A minibinder for a Verrucomicrobiota acyltransferase

A cysteine, the second of an adjacent pair, sits just before a short turn between two strands of this Verrucomicrobiota acyltransferase. A 69-residue minibinder is modelled against those strands. All structures here are computed, and every statement about binding is a prediction drawn from the modelled interface, not a measurement.

Target sequence: MGDNCFINDGVNICCSTEIKIGRDTKIADWVVLYDTDFHEIEPSREVHKERIVIGRNVWIGARAIILPGADIGDHSVIAAGAVVRGHIPPQSVAAGIPAKVIKSFTCDPDWVRK

Starting binder: RNYPEIEARRVDEDRIRVEIEFRSGSTFSRTVDVSAPASRPRVERRRLDGYTIDVEAYDGRANITIRRN

In silico complex, binder last:
Amino acid sequence: MGDNCFINDGVNICCSTEIKIGRDTKIADWVVLYDTDFHEIEPSREVHKERIVIGRNVWIGARAIILPGADIGDHSVIAAGAVVRGHIPPQSVAAGIPAKVIKSFTCDPDWVRK
Amino acid sequence: RNYPEIEARRVDEDRIRVEIEFRSGSTFSRTVDVSAPASRPRVERRRLDGYTIDVEAYDGRANITIRRN
């Protein structure tokens, strides 16, 4: 039944504190979102947790990893395999580990990616 | 394509509220107890608007999967 390969094979939204994802955002296979590090990095330090906010009409490529504190603006593209831990402005393409903006573009605020 | 708006937010030590709103106006809204151990997680599954929504809760976390049917 129904071909699900575009959405959700292996996609995991793991919320410990707060994750928000805007309407029309496309999330490809094997993307993971974690708003917690799960474990302390250093002895006697608190586990880092920080909300994730993803805007509307974002495209997150396959196998991207979205980490605590990620904040992705409307209409942006996260390239496949990228690791996002900070702010990606709207209307931008970001790639790499850690993800960095490689291109910016303009679009109508009401545009929805096909 | 009907890509939903998703919000998951901790409301207290033991609970996370999950809200998913589809373009059609159909909604999934649950407050889930996340205190269960990973060996016996709490699981909720709902079919809605052509999707299957799974929420698995344990160890202070809600794991949300949305699959198109």

The binder's first strand makes backbone hydrogen bonds from Ile6, Ala8 and Arg10 to target Ile21, Ile19 and Thr17. Its sixth strand does likewise from Ala62 and Ile64 to target Cys15, the cysteine in question, and Ile13. Each variant is compared with the reference, the best design so far, which is initially the starting binder. All mutations are in the binder.

N63Q, in the sixth strand, is predicted to be neutral. Asn63 rests against target Cys14, whereas the longer glutamine hydrogen-bonds to target Asn12. Binder Ile66 gains a backbone bond to target Val11, but binder Ile64 loses its packing against target Ile13. The changes may offset one another, and the mutation is not kept.

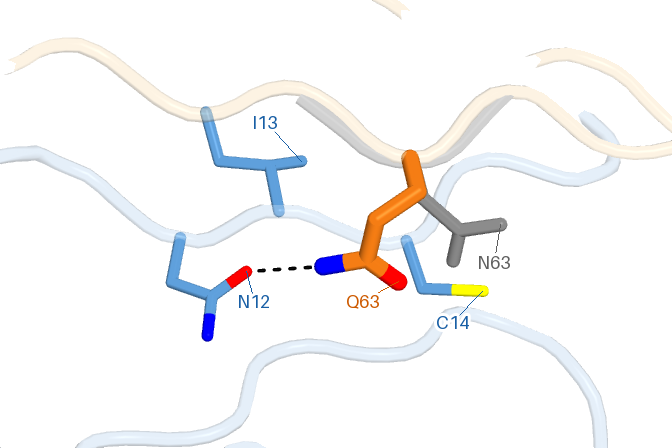
N63Q beside target Asn12, Ile13 and Cys14, with the old side chain in gray, the new one in orange and target residues in blue. In every panel, a dashed line is a polar contact in that particular model; the discussion ignores those that don't recur across predictions.

F22H, in the second strand, leaves predicted affinity about the same. Phe22 only grazes target Arg23, and the more polar histidine makes no lasting contact, so there seems to be little at stake.

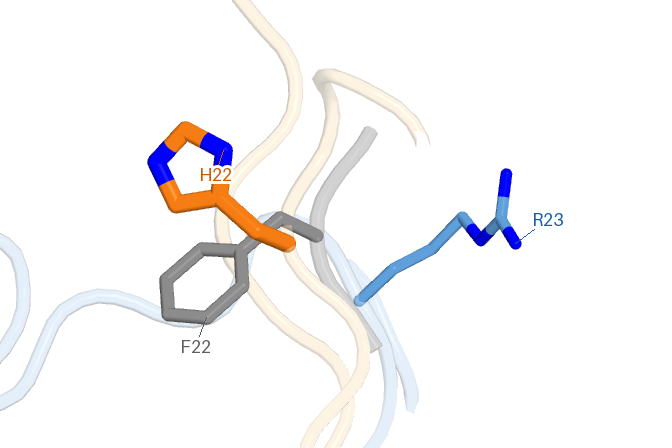
F22H near target Arg23.

R67V is expected neither to help nor to hurt. Arg67, late in the sixth strand, has no stable partner on the target. Valine, a good strand former, meets target Asn8, while binder Asn63 loses touch with target Cys14. The reference stands.

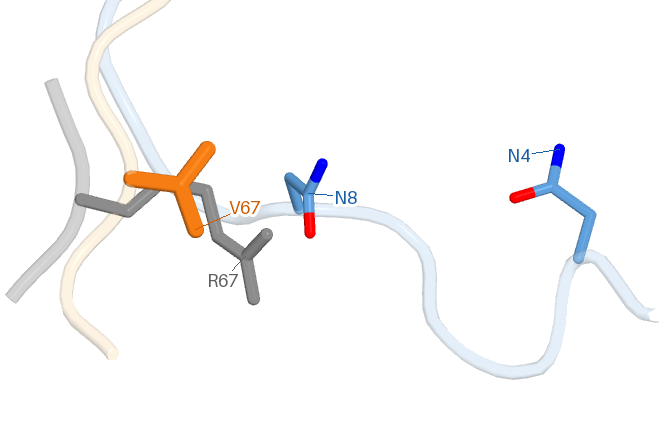
R67V near target Asn4 and Asn8.

For R68I, next along the strand, the prediction is neutral. Arg68 brushes target Asp3 and Asn4, and isoleucine instead brushes target Phe6. Both contacts are probably too glancing for charge or hydrophobicity to matter.

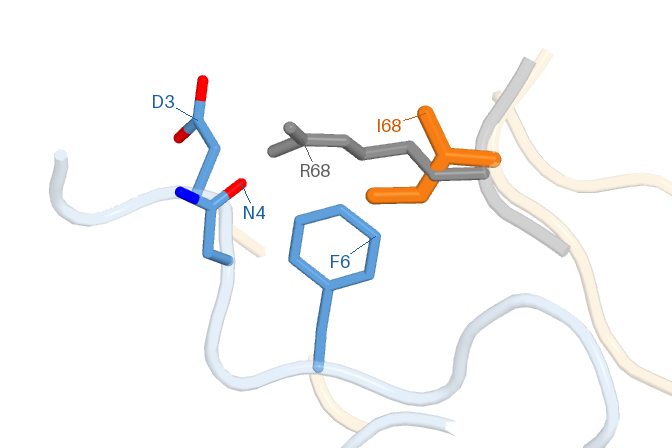
R68I near target Asp3, Asn4 and Phe6.

R67L performs on a par with the reference in silico. Where arginine has no steady contact, leucine just reaches target Asn8 and Asp9. As with valine, a hydrophobic side chain appears to find little to bury against this polar stretch.

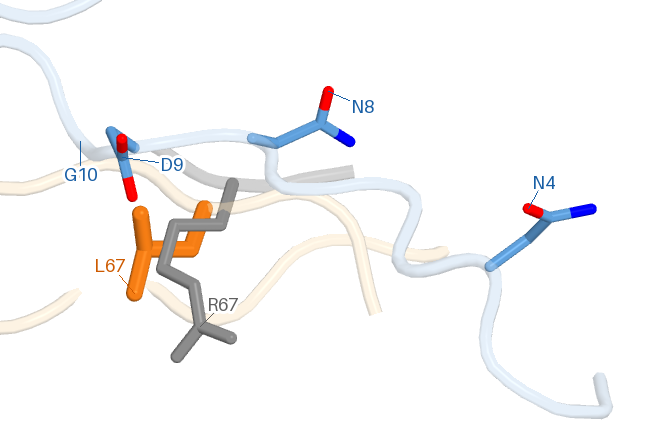
R67L near target Asn4, Asn8, Asp9 and Gly10.

R23A brings no predicted gain or loss. The binder's Arg23, in a loop, lightly touches the target's Arg23 and Asp24, and alanine reaches neither. A backbone bond from binder Tyr3 to target Asp24 also disappears, at no evident cost.

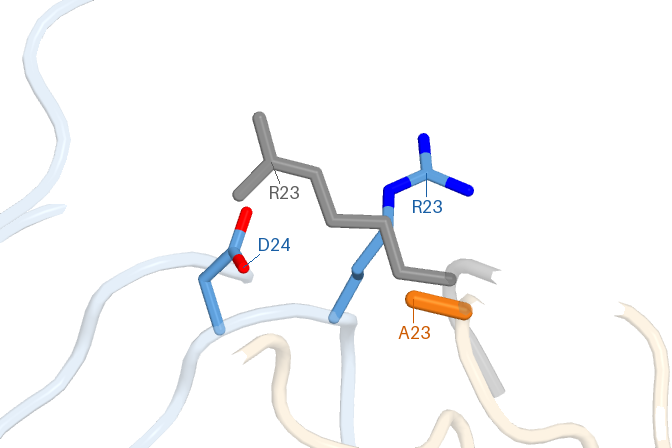
R23A near the target's Arg23 and Asp24.

N69M, at the binder's C terminus, is predicted to be neutral. Neither side chain settles against the target. The pose shifts, bringing binder Ile6 against target Ile13, adding the backbone bond from binder Ile66 to target Val11, and parting binder Tyr3 from target Phe6. The starting design remains the reference.

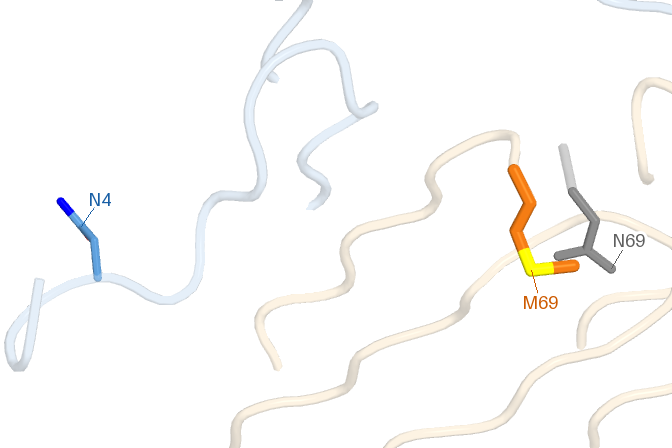
N69M near target Asn4.

A8E, in the first strand, is expected to reduce affinity sharply. Ala8 lies against target Cys15 and shares a backbone bond with target Ile19. Glutamate keeps both, although binder Tyr3 loses much of its packing and binder Asn2 picks up hydrogen bonds to target Asp24 and Lys26. The likely problem is a larger, charged group in a tight nonpolar space, where a carboxylate would shed water without compensation. The mutation is dropped.

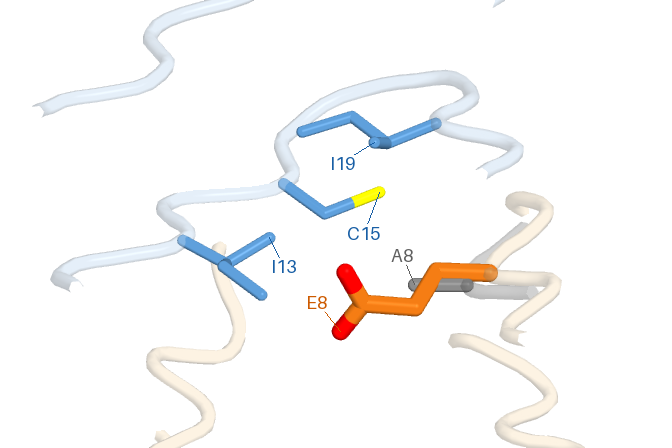
A8E with target Ile13, Cys15 and Ile19.

With N63Y, predicted affinity is essentially unchanged. Tyrosine leans on target Cys14 as asparagine does. Together with the glutamine variant, this suggests a position with room to spare and little reward for filling it.

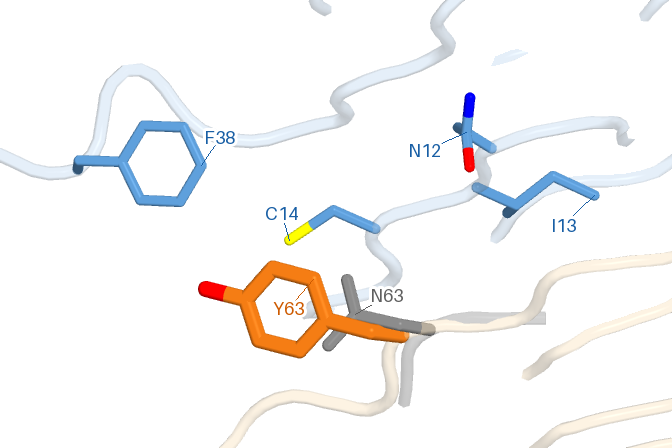
N63Y with target Asn12, Ile13, Cys14 and Phe38.

R68L neither outperforms nor underperforms in silico. Leucine gives up arginine's faint contacts with target Asp3 and Asn4 and makes no firm ones of its own, again suggesting that this position contributes little.

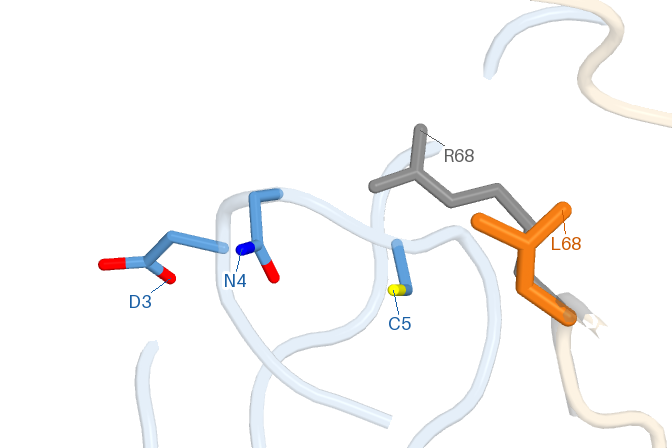
R68L near target Asp3, Asn4 and Cys5.

R9Q, in the first strand, is predicted to be neutral. Arg9 lies alongside target Glu18 without forming a salt bridge, and glutamine preserves that contact. The positive charge therefore looks dispensable, though the reference keeps its arginine.

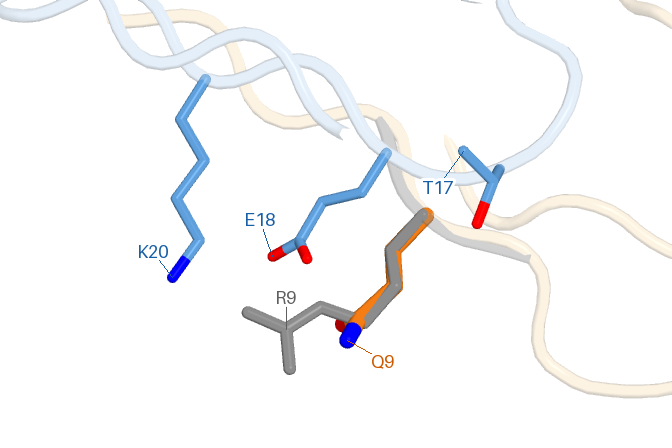
R9Q with target Thr17, Glu18 and Lys20.

A8Y gives a large predicted loss. Alanine fits against target Cys15 while bonding to the backbone of target Ile19, but with tyrosine the binder cannot be placed reliably at all. There are no new contacts to interpret, although a ring too bulky for the space is a plausible cause. Alanine stays.

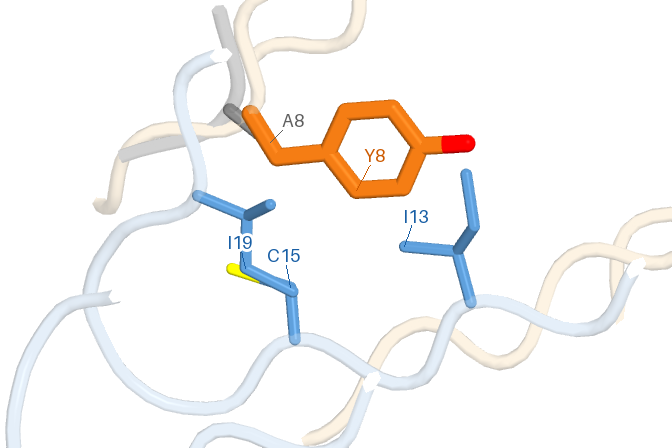
A8Y with target Ile13, Cys15 and Ile19.

I64W, in the sixth strand, is predicted to be strongly deleterious. Ile64 meets target Ile13 through both backbone and side chain. Tryptophan keeps the backbone bond but loses the packing, and binder Tyr3 loses its backbone bond to target Asp24. The broad, rigid indole probably cannot nest where a compact branched side chain does, and it is not adopted.

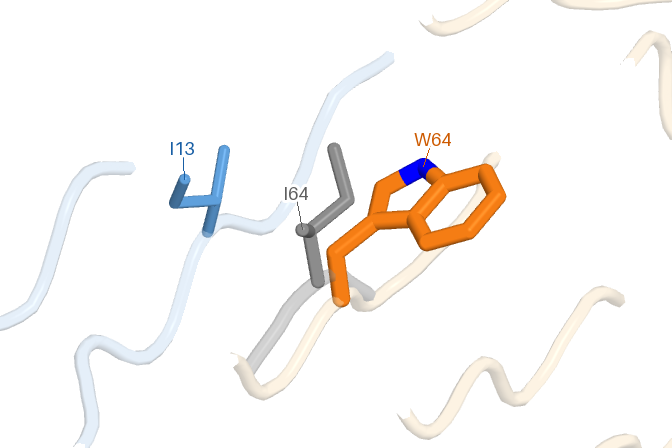
I64W with target Ile13.

E7L, in the first strand, is expected to enhance affinity. Glu7 lies against target Lys20 but also puts its negative charge close to target Glu18. Leucine contacts both residues, presumably removing the repulsion while covering the hydrocarbon portions of their side chains. This variant becomes the reference.

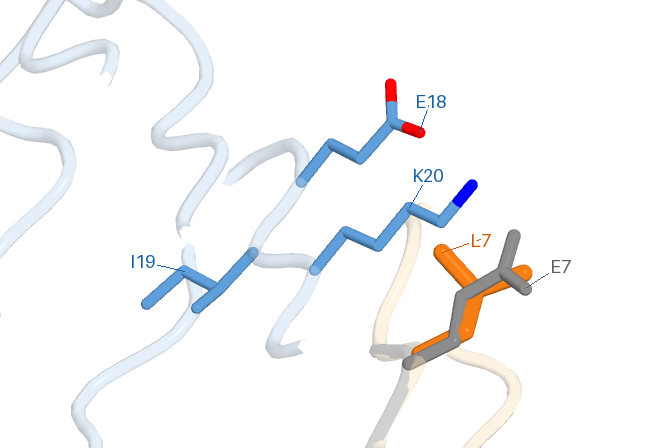
E7L with target Glu18, Ile19 and Lys20.

Y3F, in the N-terminal loop, outperforms that reference in silico. With Leu7 present, Tyr3 touches target Ile27 and makes backbone bonds to target Asp24 and Thr25. Phenylalanine keeps the Thr25 bond and settles among target Val11, Ile13, Ile21 and Ile27. Removing the hydroxyl plausibly lets the ring enter this hydrophobic cluster without burying a polar group. Elsewhere, binder Thr65 gains a hydrogen bond to target Asn12, binder Ile66 pairs with the backbone of target Val11, and binder Glu5 meets target Gly22. The reference now carries Y3F/E7L.

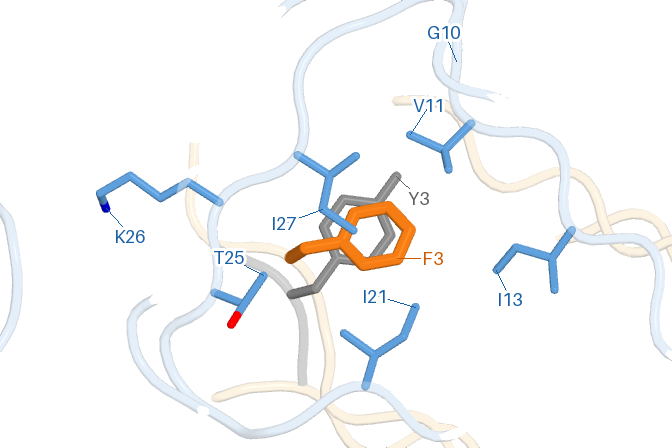
Y3F with target Val11, Ile13, Ile21, Thr25 and Ile27.

E5N, in the first strand, is predicted to be deleterious. Glu5 rests against target Gly22 and Arg23. Asparagine keeps those contacts, reaches target Cys5, and hydrogen-bonds to target Arg23 and the backbone of target Ile21. However, the pose shifts: binder Phe3 comes away from target Val11 and Ile13, and binder Asn2 loses its bond to target Lys26. Poorer burial of the ring, perhaps with the loss of a negative charge near the arginine, may outweigh the additions. Glutamate is retained.

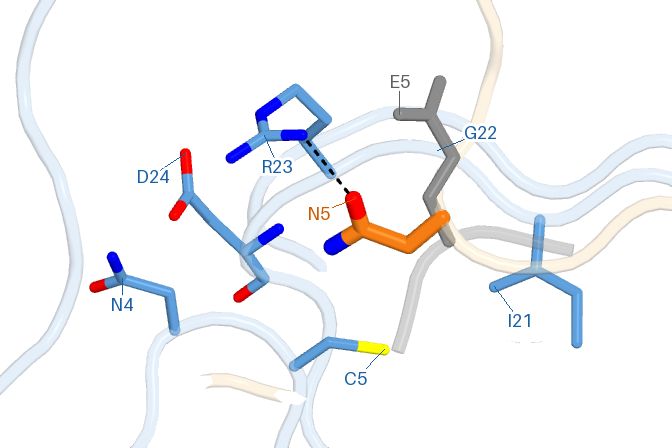
E5N with target Cys5, Ile21, Gly22 and Arg23.

A8S underperforms the reference in silico. Serine keeps alanine's contact with target Cys15 and its backbone bond to target Ile19, so the contacts alone do not explain the result. Since glutamate and tyrosine also fare poorly, the position seems to need a side chain that is both small and nonpolar.

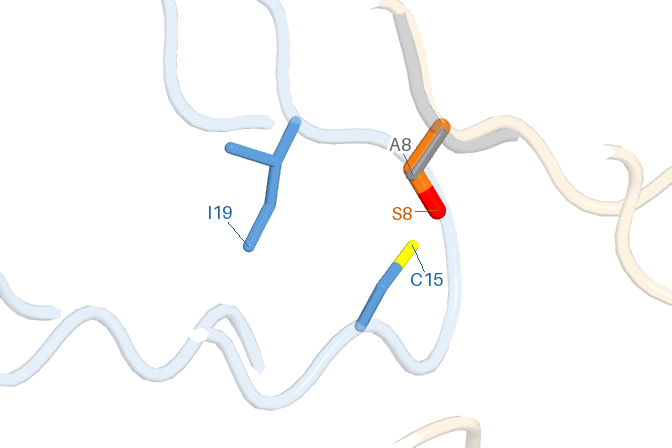
A8S with target Cys15 and Ile19.

The best design overall is Y3F/E7L, which has a confidently modelled interface and a large predicted gain over the starting binder.

Final binder: RNFPEILARRVDEDRIRVEIEFRSGSTFSRTVDVSAPASRPRVERRRLDGYTIDVEAYDGRANITIRRN

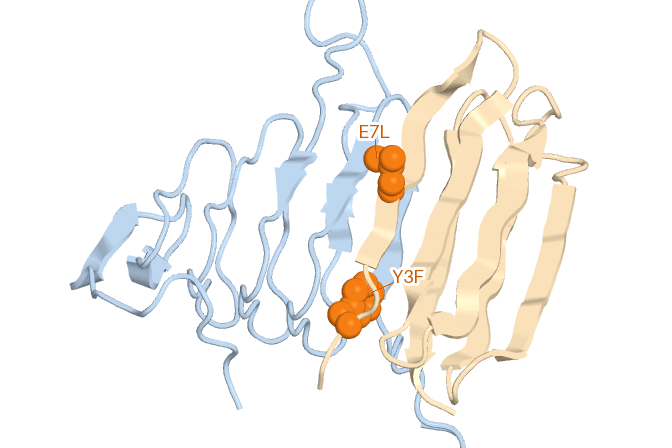
The final complex, with the target in pale blue, the binder in pale orange and the side chains that differ from the start as orange spheres.

The predictions favor a binder that pairs with the backbone of both target strands, through Ile6, Ala8 and Arg10 on one side and Ala62, Ile64 and Ile66 on the other. Within that frame, they favor phenylalanine at binder position 3, against target Val11, Ile13, Ile21 and Ile27, and an uncharged aliphatic side chain such as leucine at position 7, across target Glu18 and Lys20. They also favor keeping alanine at position 8 against target Cys15, isoleucine at position 64 against target Ile13, and glutamate at position 5 beside target Arg23.

Binder positions 9, 22, 23, 63 and 67 to 69 tolerate the substitutions tried but show no predicted benefit. The choices expected to hurt are bulk or polarity at position 8, tryptophan at 64, an acid at 7 beside target Glu18, and added hydrogen bonds that come at the expense of the phenylalanine's hydrophobic contacts.